# Side-chain replacements in a nanobody against RidA

The starting design is a nanobody (VHH) modelled against the enamine deaminase RidA from Gemmatimonadaceae.

Target: MSDRRWTPVFLPPHVPLPAGAYSPAVRAGDFVYVSGQVPRDFRTGALVGETVEEQAQQVMRNLIEVLTAAGASLDDVVSATIYLVNEQDWTSVNNLWTTFFRASYPSRTTVGARLRGVLIEVSAIAYLPER

Starting nanobody: QVQLVESGGGLVQPGGSLRLSCAASGFTISTYLMNWYRQVPGQGLEWVTSINEEGTTAYADSVKGRFTVSRDNPKSTVSLQMNSLKPEDTGVYYCMALFIRKSAYAHWGQGTQVTVSS

Structure prediction before any mutation:
């Protein structure tokens, strides 16, 4: 019997299970917590894109898919964390970022990090009250 | 029914210019993130530029200052003005419409060839 105060988000059948011991996202009350998205094709696991901008495009597509599975959209994102291998990519990623959002932008942290085989990873929190 | 058709490709000398056009039918581009990608021989697809529904643009570093993307929603077209062309710009250019306000899904064009050589 589960006594958890949160529920996992289940992805559509065409999206394979995560490689590790984590959910793609969880819903806790009015918030959806989205695990870090990497620039890999959900179906094949293959890295998509050679440049940070190309990888960011795939990360954003993956993020949208996970948000959609939770009943949310990019418009519901209130906080995002961007992990970059090369901090000098900040401006290029920021420019692309502005094309995915409108009006006010969510809060954001962008930080340098070592990542396995990818240049960028993005996690997010969405505010999605029951209505 | 949904279709994107690119045009305006061709052979051009280094330093020259071309203007690509992408005509959409069967859907309204006004709510889509519109993108240009290119396929360089022997390499994967390379993102070139994006323009969102509000007209905000982003460019790959390799084309900044040389390429300009624009959209004309009433005419259902997106244009790519390519100036100061280099041999490295040679490839098949694809238009891609990405819906990002709910499920991410994309419509791709058939591509138009751009060849930059003397």
């Amino acid at each position: 019997m589960s006594d958890r105060r949160w529920t996992p988000v289940f992805l559509p059948p065409h999206v394979p299970l995560p490689a590790g011991a984590y959910s793609p996202a969880v819903r806790a009350g009015d918030f959806v917590y989205v695990s870090g998205q990497v620039p890999r094709d959900f179906r094949t696991g293959a890295l998509v894109g050679e440049t940070v901008e190309e990888q960011a495009q795939q990360v954003m597509r993956n993020l949208i898919e996970v948000l959609t599975a939770a009943g949310a959209s990019l418009d519901d994102v209130v906080s995002a964390t961007i992990y970059l291998v090369n901090e000098q990519d900040w401006t290029s990623v920021n420019n692309l970022w502005t094309t995915f959002f409108r009006a006010s932008y969510p809060s954001r942290t962008t930080v340098g990090a070592r990542l396995r085989g990818v240049l960028i990873e993005v996690s997010a929190i969405a505010y999605l009250p029951e209505r | 029914q949904v279709q994107l058709v690119e045009s305006g490709g061709g052979l051009v000398q280094p330093g020259g210019s071309l203007r690509l056009s992408c005509a959409a039918s069967g859907f309204t581009i006004s709510t889509y993130l519109m993108n240009w990608y290119r396929q360089v021989p022997g390499q994967g697809l390379e993102w070139v530029t994006s323009i969102n529904e509000e007209g905000t643009t982003a460019y790959a570093d390799s084309v900044k200052g040389r390429f300009t993307v624009s959209r004309d929603n009433p005419k259902s077209t997106v244009s790519l003005q390519m100036n100061s062309l280099k041999p490295e710009d040679t490839g098949v250019y694809y238009c891609m419409a990405l819906f990002i306000r709910k499920s991410a899904y994309a419509h791709w064009g058939q591509g138009t060839q751009v060849t930059v050589s003397s």

Numbering is sequential along each chain and follows no antibody scheme. All structures and outcomes here are computed predictions, and real binding may differ.

The nanobody sits across two helical stretches of the target and the loop that follows the second. CDR2 lies along target Asn95 to Arg102, CDR1 touches target Phe100, and CDR3 reaches target Arg61, Ile64, Thr68 and Asp75. Framework Trp47 rests against target Glu53, Gln57 and Leu96. Each variant is compared with the current lead, initially this design.

## N52S

Binder Asn52, in CDR2, hydrogen-bonds to the backbone of target Thr98 and Thr99 and packs against Thr99. With serine here, predicted affinity is lower, and the replacement is dropped. The model finds no reliable pose. Serine is probably too short to bridge both backbone sites.

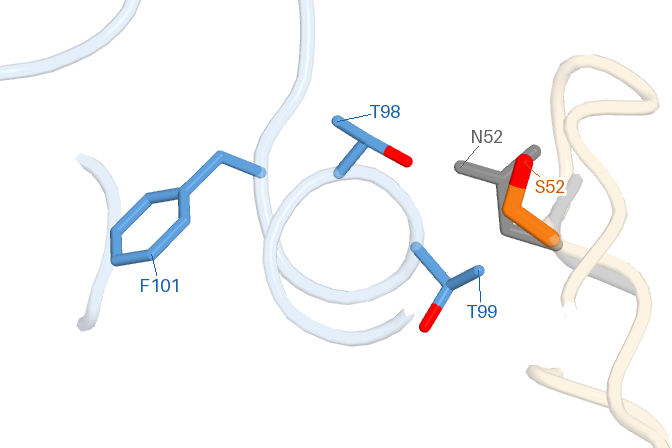
N52S overlaid on the earlier pose near target Thr98, Thr99 and Phe101, with the old side chain gray, the new one orange and target residues blue. Here and below, any dashes link polar atoms that lie close in one sampled model; the text follows the consensus of the predictions, so the two can differ.

## R101D

In CDR3, binder Arg101 forms a salt bridge with target Asp75 and a hydrogen bond to the Phe100 backbone, while lying near the like charge of target Arg102. The aspartate variant comes out behind in the prediction and is set aside. Its placement is uncertain, but facing Asp75 with another negative charge plausibly outweighs any attraction to Arg102.

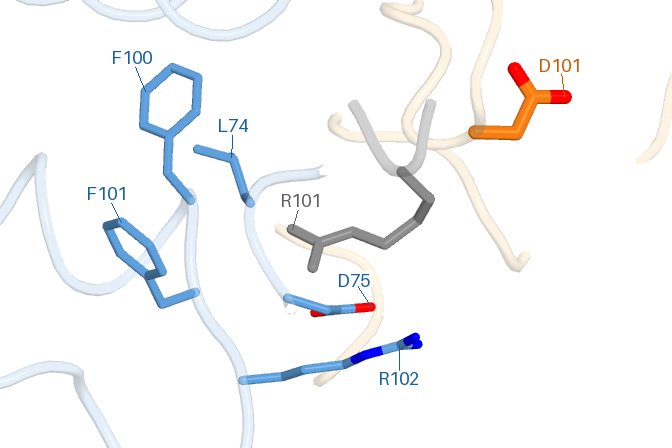
R101D overlaid on the earlier pose beside target Asp75, Phe100 and Arg102.

## T56N

Binder Thr56, in CDR2, rests against target Thr98. Asparagine gives much higher predicted affinity, and this variant becomes the current lead. Asn56 keeps the packing and adds a hydrogen bond to the Thr98 backbone. Its amide likely reaches a backbone group near the helix end that threonine's hydroxyl cannot.

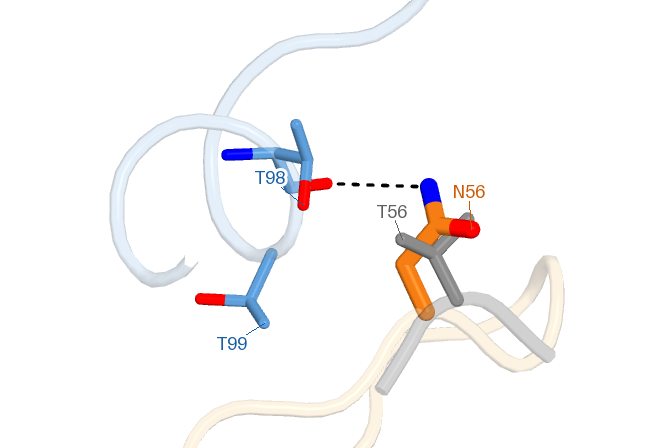
T56N beside target Thr98 and Thr99.

## N56S

Serine next replaces binder Asn56, which both packs against target Thr98 and bonds to its backbone. Predicted affinity is much lower, so asparagine stays. Ser56 still touches Thr98 but loses the hydrogen bond, suggesting that a polar group needs enough reach to be useful here.

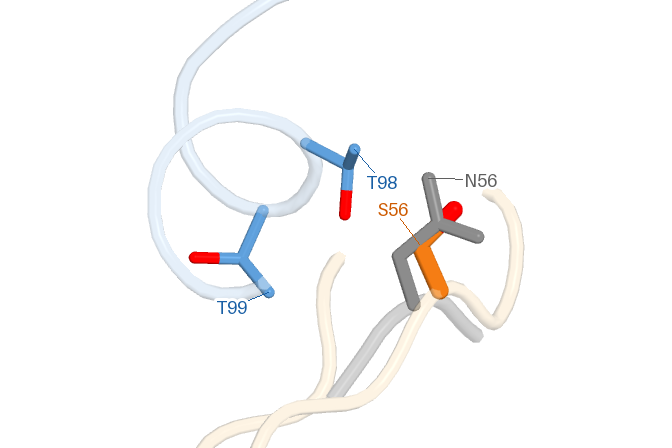
N56S beside target Thr98 and Thr99.

## S50N

Binder Ser50, in CDR2, hydrogen-bonds to target Gln57 in the starting model. The asparagine variant falls far behind in the prediction and is discarded. No dependable pose emerges, so crowding by the larger amide is only a possible explanation.

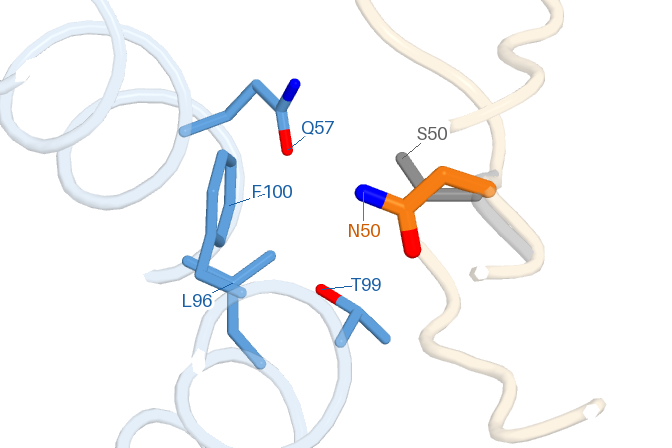
S50N overlaid on the earlier pose near target Gln57, Leu96, Thr99 and Phe100.

## A104L

In the current lead, binder Ala104 of CDR3 makes a backbone hydrogen bond to target Thr68. Leucine comes out far ahead in the prediction and is carried forward. Leu104 packs against target Arg61 and Ile64, probably covering nonpolar helix surface that a methyl group leaves exposed. Elsewhere, binder Glu54 gains a hydrogen bond to the target Ala103 backbone, and binder Trp47 loses its packing against target Glu54.

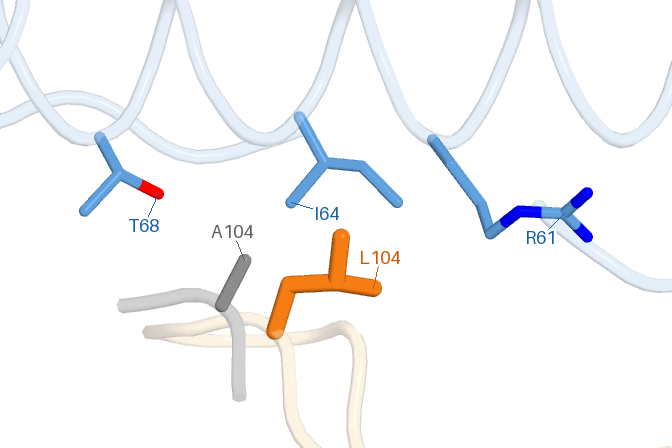
A104L beside target Arg61, Ile64 and Thr68.

## R101K

Binder Arg101 now bonds to target Ser73 through a backbone hydrogen bond and packs against target Arg102, alongside its links to Asp75 and Phe100. With lysine, predicted affinity is lower, and arginine is retained. Lys101 keeps the Asp75 salt bridge and the nearby like charge, but loses both hydrogen bonds and the packing. Binder Glu54 gains a salt bridge with Arg102. Positive charge alone seems insufficient, as arginine's flat guanidinium group can serve more partners at once.

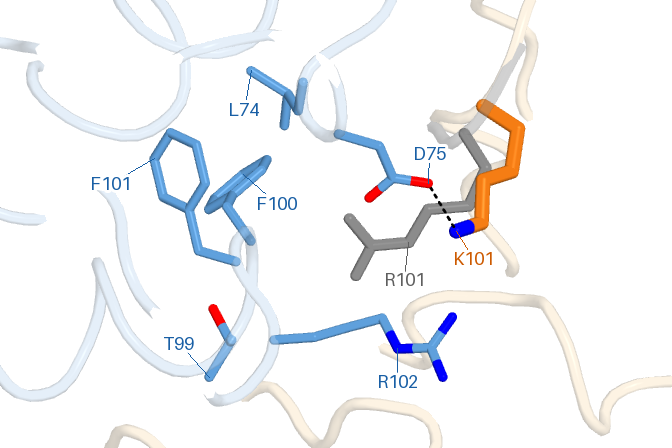
R101K beside target Asp75, Phe100 and Arg102.

## N56T

This replacement restores threonine at binder position 56, where asparagine now hydrogen-bonds to target Tyr105 in addition to its Thr98 contacts. The variant lands far behind in the prediction and is not kept. The model cannot place it with confidence, although the starting design had this same residue. The result is consistent with the amide still mattering once Leu104 is present.

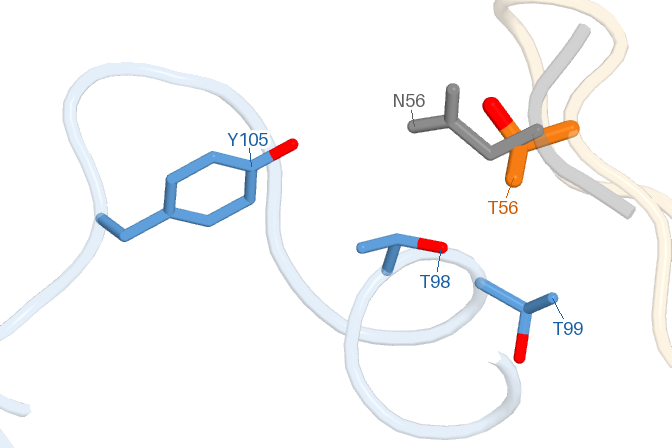
N56T beside target Thr98, Thr99 and Tyr105.

## E54D

Binder Glu54, in CDR2, lies against target Arg102 and bonds to the Ala103 backbone. Shortening it to aspartate leaves predicted affinity about the same, and the current lead stands. Asp54 trades those contacts for a salt bridge with Arg102, while binder Asn52 loses its bond to the target Thr99 backbone. The gain and losses may roughly cancel.

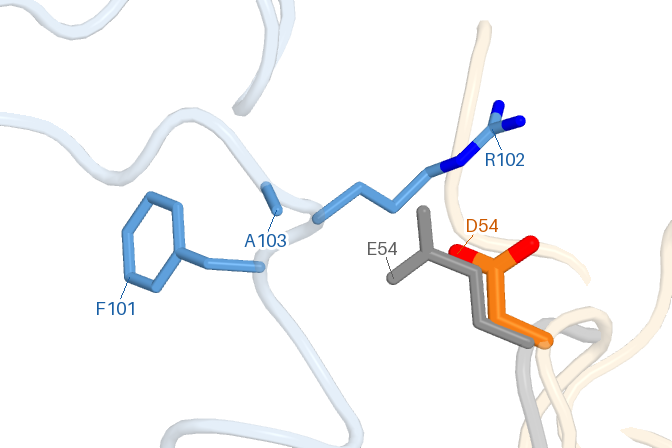
E54D beside target Phe101, Arg102 and Ala103.

## L104G

Binder Leu104, which covers target Arg61 and Ile64, is replaced by glycine. Predicted affinity is far lower, so leucine remains. Gly104 only grazes target Ile64 and Thr68. Binder Tyr37 also loses a hydrogen bond to target Gln57, and binder Glu53 and Glu54 lose contacts with target Arg102 and Ala103, respectively. Together with the alanine comparison, this suggests that nonpolar bulk here helps seat the wider interface.

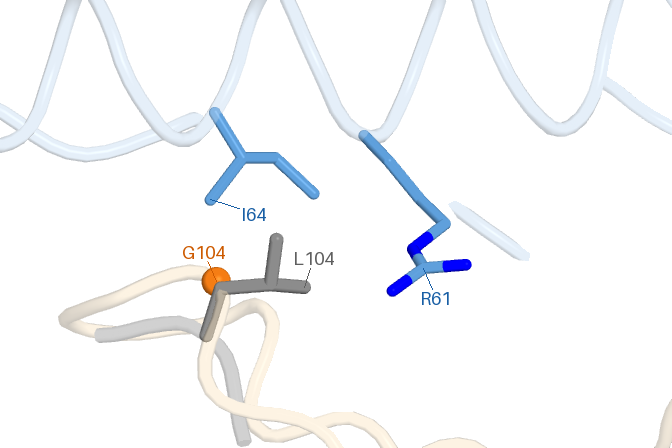
L104G beside target Arg61 and Ile64.

## I100A

Binder Ile100, in CDR3, packs against target Ile64 and Phe100. Alanine comes out well behind in the prediction, by a large margin, and is rejected. There is no trustworthy pose to inspect, but a methyl group would likely leave a gap between these two hydrophobic residues.

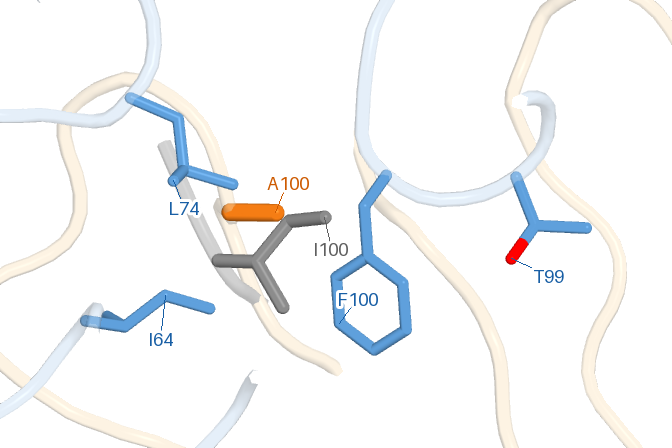
I100A among target Ile64, Leu74, Thr99 and Phe100.

## L33Q

From CDR1, binder Leu33 rests on target Thr99 and Phe100. Glutamine makes predicted affinity much lower, and leucine is kept. Gln33 bonds to the Thr99 backbone but gives up the packing. Binder Asn52 loses its own bond to that backbone, and binder Glu53 and Glu54 lose contacts with the target loop. The amide appears to suit Phe100 poorly and may compete with Asn52.

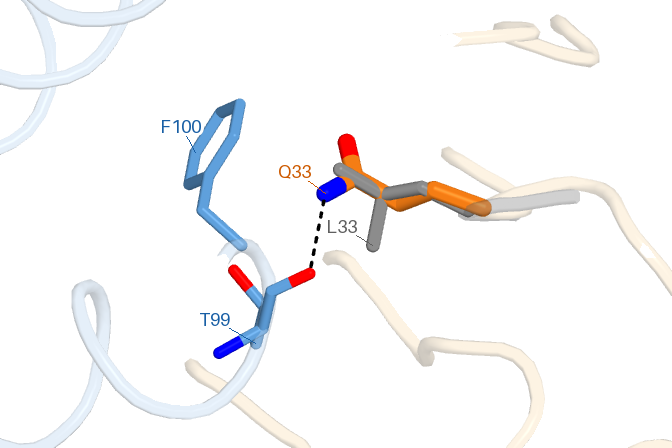
L33Q beside target Thr99 and Phe100.

## A106E

Binder Ala106, in CDR3, has no lasting contact with the target. With glutamate, predicted affinity is higher, and the variant takes over as the current lead. Glu106 forms a salt bridge with target Arg61, whose side chain Leu104 already packs against. This pairing apparently outweighs the loss of binder Glu53's packing on target Arg102 and binder Glu54's bond to target Ala103.

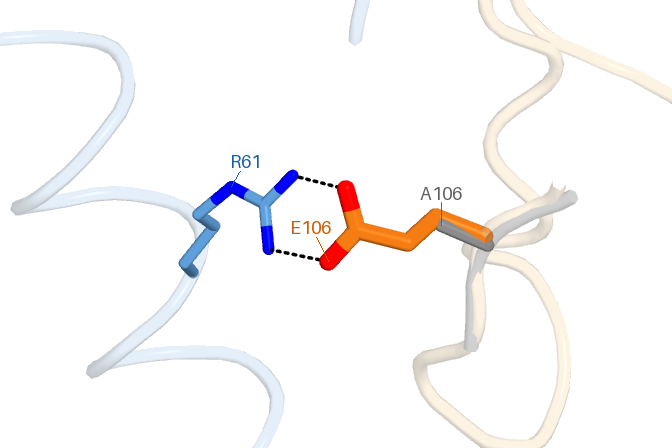
A106E beside target Arg61.

## E53D

Binder Glu53, in CDR2, now only brushes target Arg102. The aspartate variant is roughly level in the prediction, so glutamate stays. Asp53 forms a salt bridge with Arg102, and the contacts do not explain why this brings no clear gain. Water may compete for an exposed charge pair.

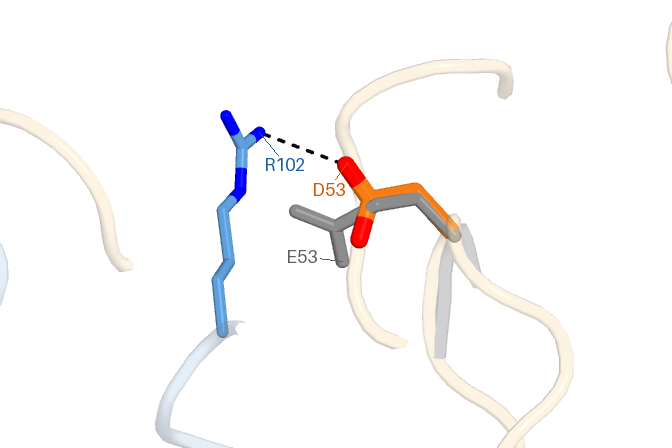
E53D beside target Arg102.

## N56I

Isoleucine replaces binder Asn56, which packs against target Thr98 and bonds to its backbone. This variant comes out behind in the prediction, leaving the current lead unchanged. Ile56 keeps the packing without the hydrogen bond, and binder Glu53 gains a salt bridge with target Arg102. The loss is smaller than with serine or threonine, perhaps because bulk partly compensates, though those were compared with different leads.

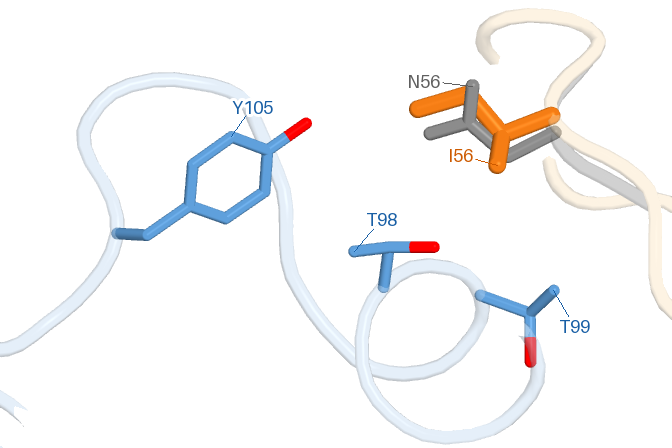
N56I beside target Thr98, Thr99 and Tyr105.

## The resulting design

The best design carries T56N, A104L and A106E. Its predicted affinity is far higher than that of the starting nanobody, and its interface is modelled with confidence.

Sequence: QVQLVESGGGLVQPGGSLRLSCAASGFTISTYLMNWYRQVPGQGLEWVTSINEEGNTAYADSVKGRFTVSRDNPKSTVSLQMNSLKPEDTGVYYCMALFIRKSLYEHWGQGTQVTVSS

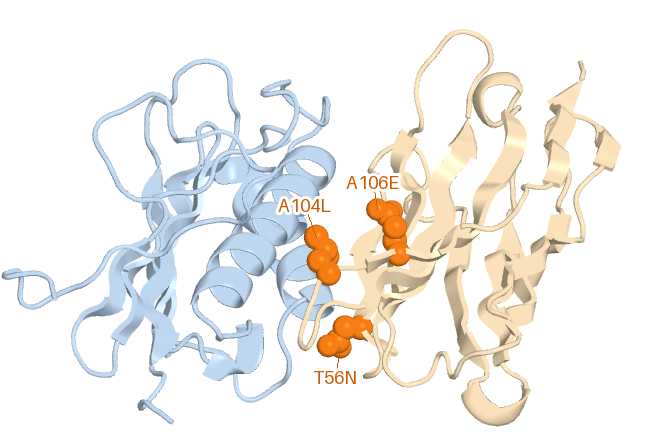
The whole final complex, with the target pale blue, the binder pale orange and side chains that differ from the start as orange spheres.

## What the predictions favor against RidA

The predictions favor nonpolar bulk over target Ile64 and Phe100, supplied by binder Leu33, Ile100 and Leu104. They also favor asparagines at binder positions 52 and 56, whose amides reach the backbone of target Thr98 and Thr99. Among charged groups, they prefer arginine at binder 101 facing target Asp75, and glutamate at binder 106 facing target Arg61. Binder Tyr37, Trp47 and Ala58 complete the modelled interface around target Gln57 and Leu96, but their importance is untested.

The changes to avoid, by these predictions, are shrinking the hydrophobic residues at binder 100 and 104, putting a polar amide at 33, enlarging Ser50 to asparagine, and giving up either asparagine or Arg101. Glutamate and aspartate fare about equally at binder 53 and 54, where extra salt bridges to target Arg102 bring no clear predicted gain.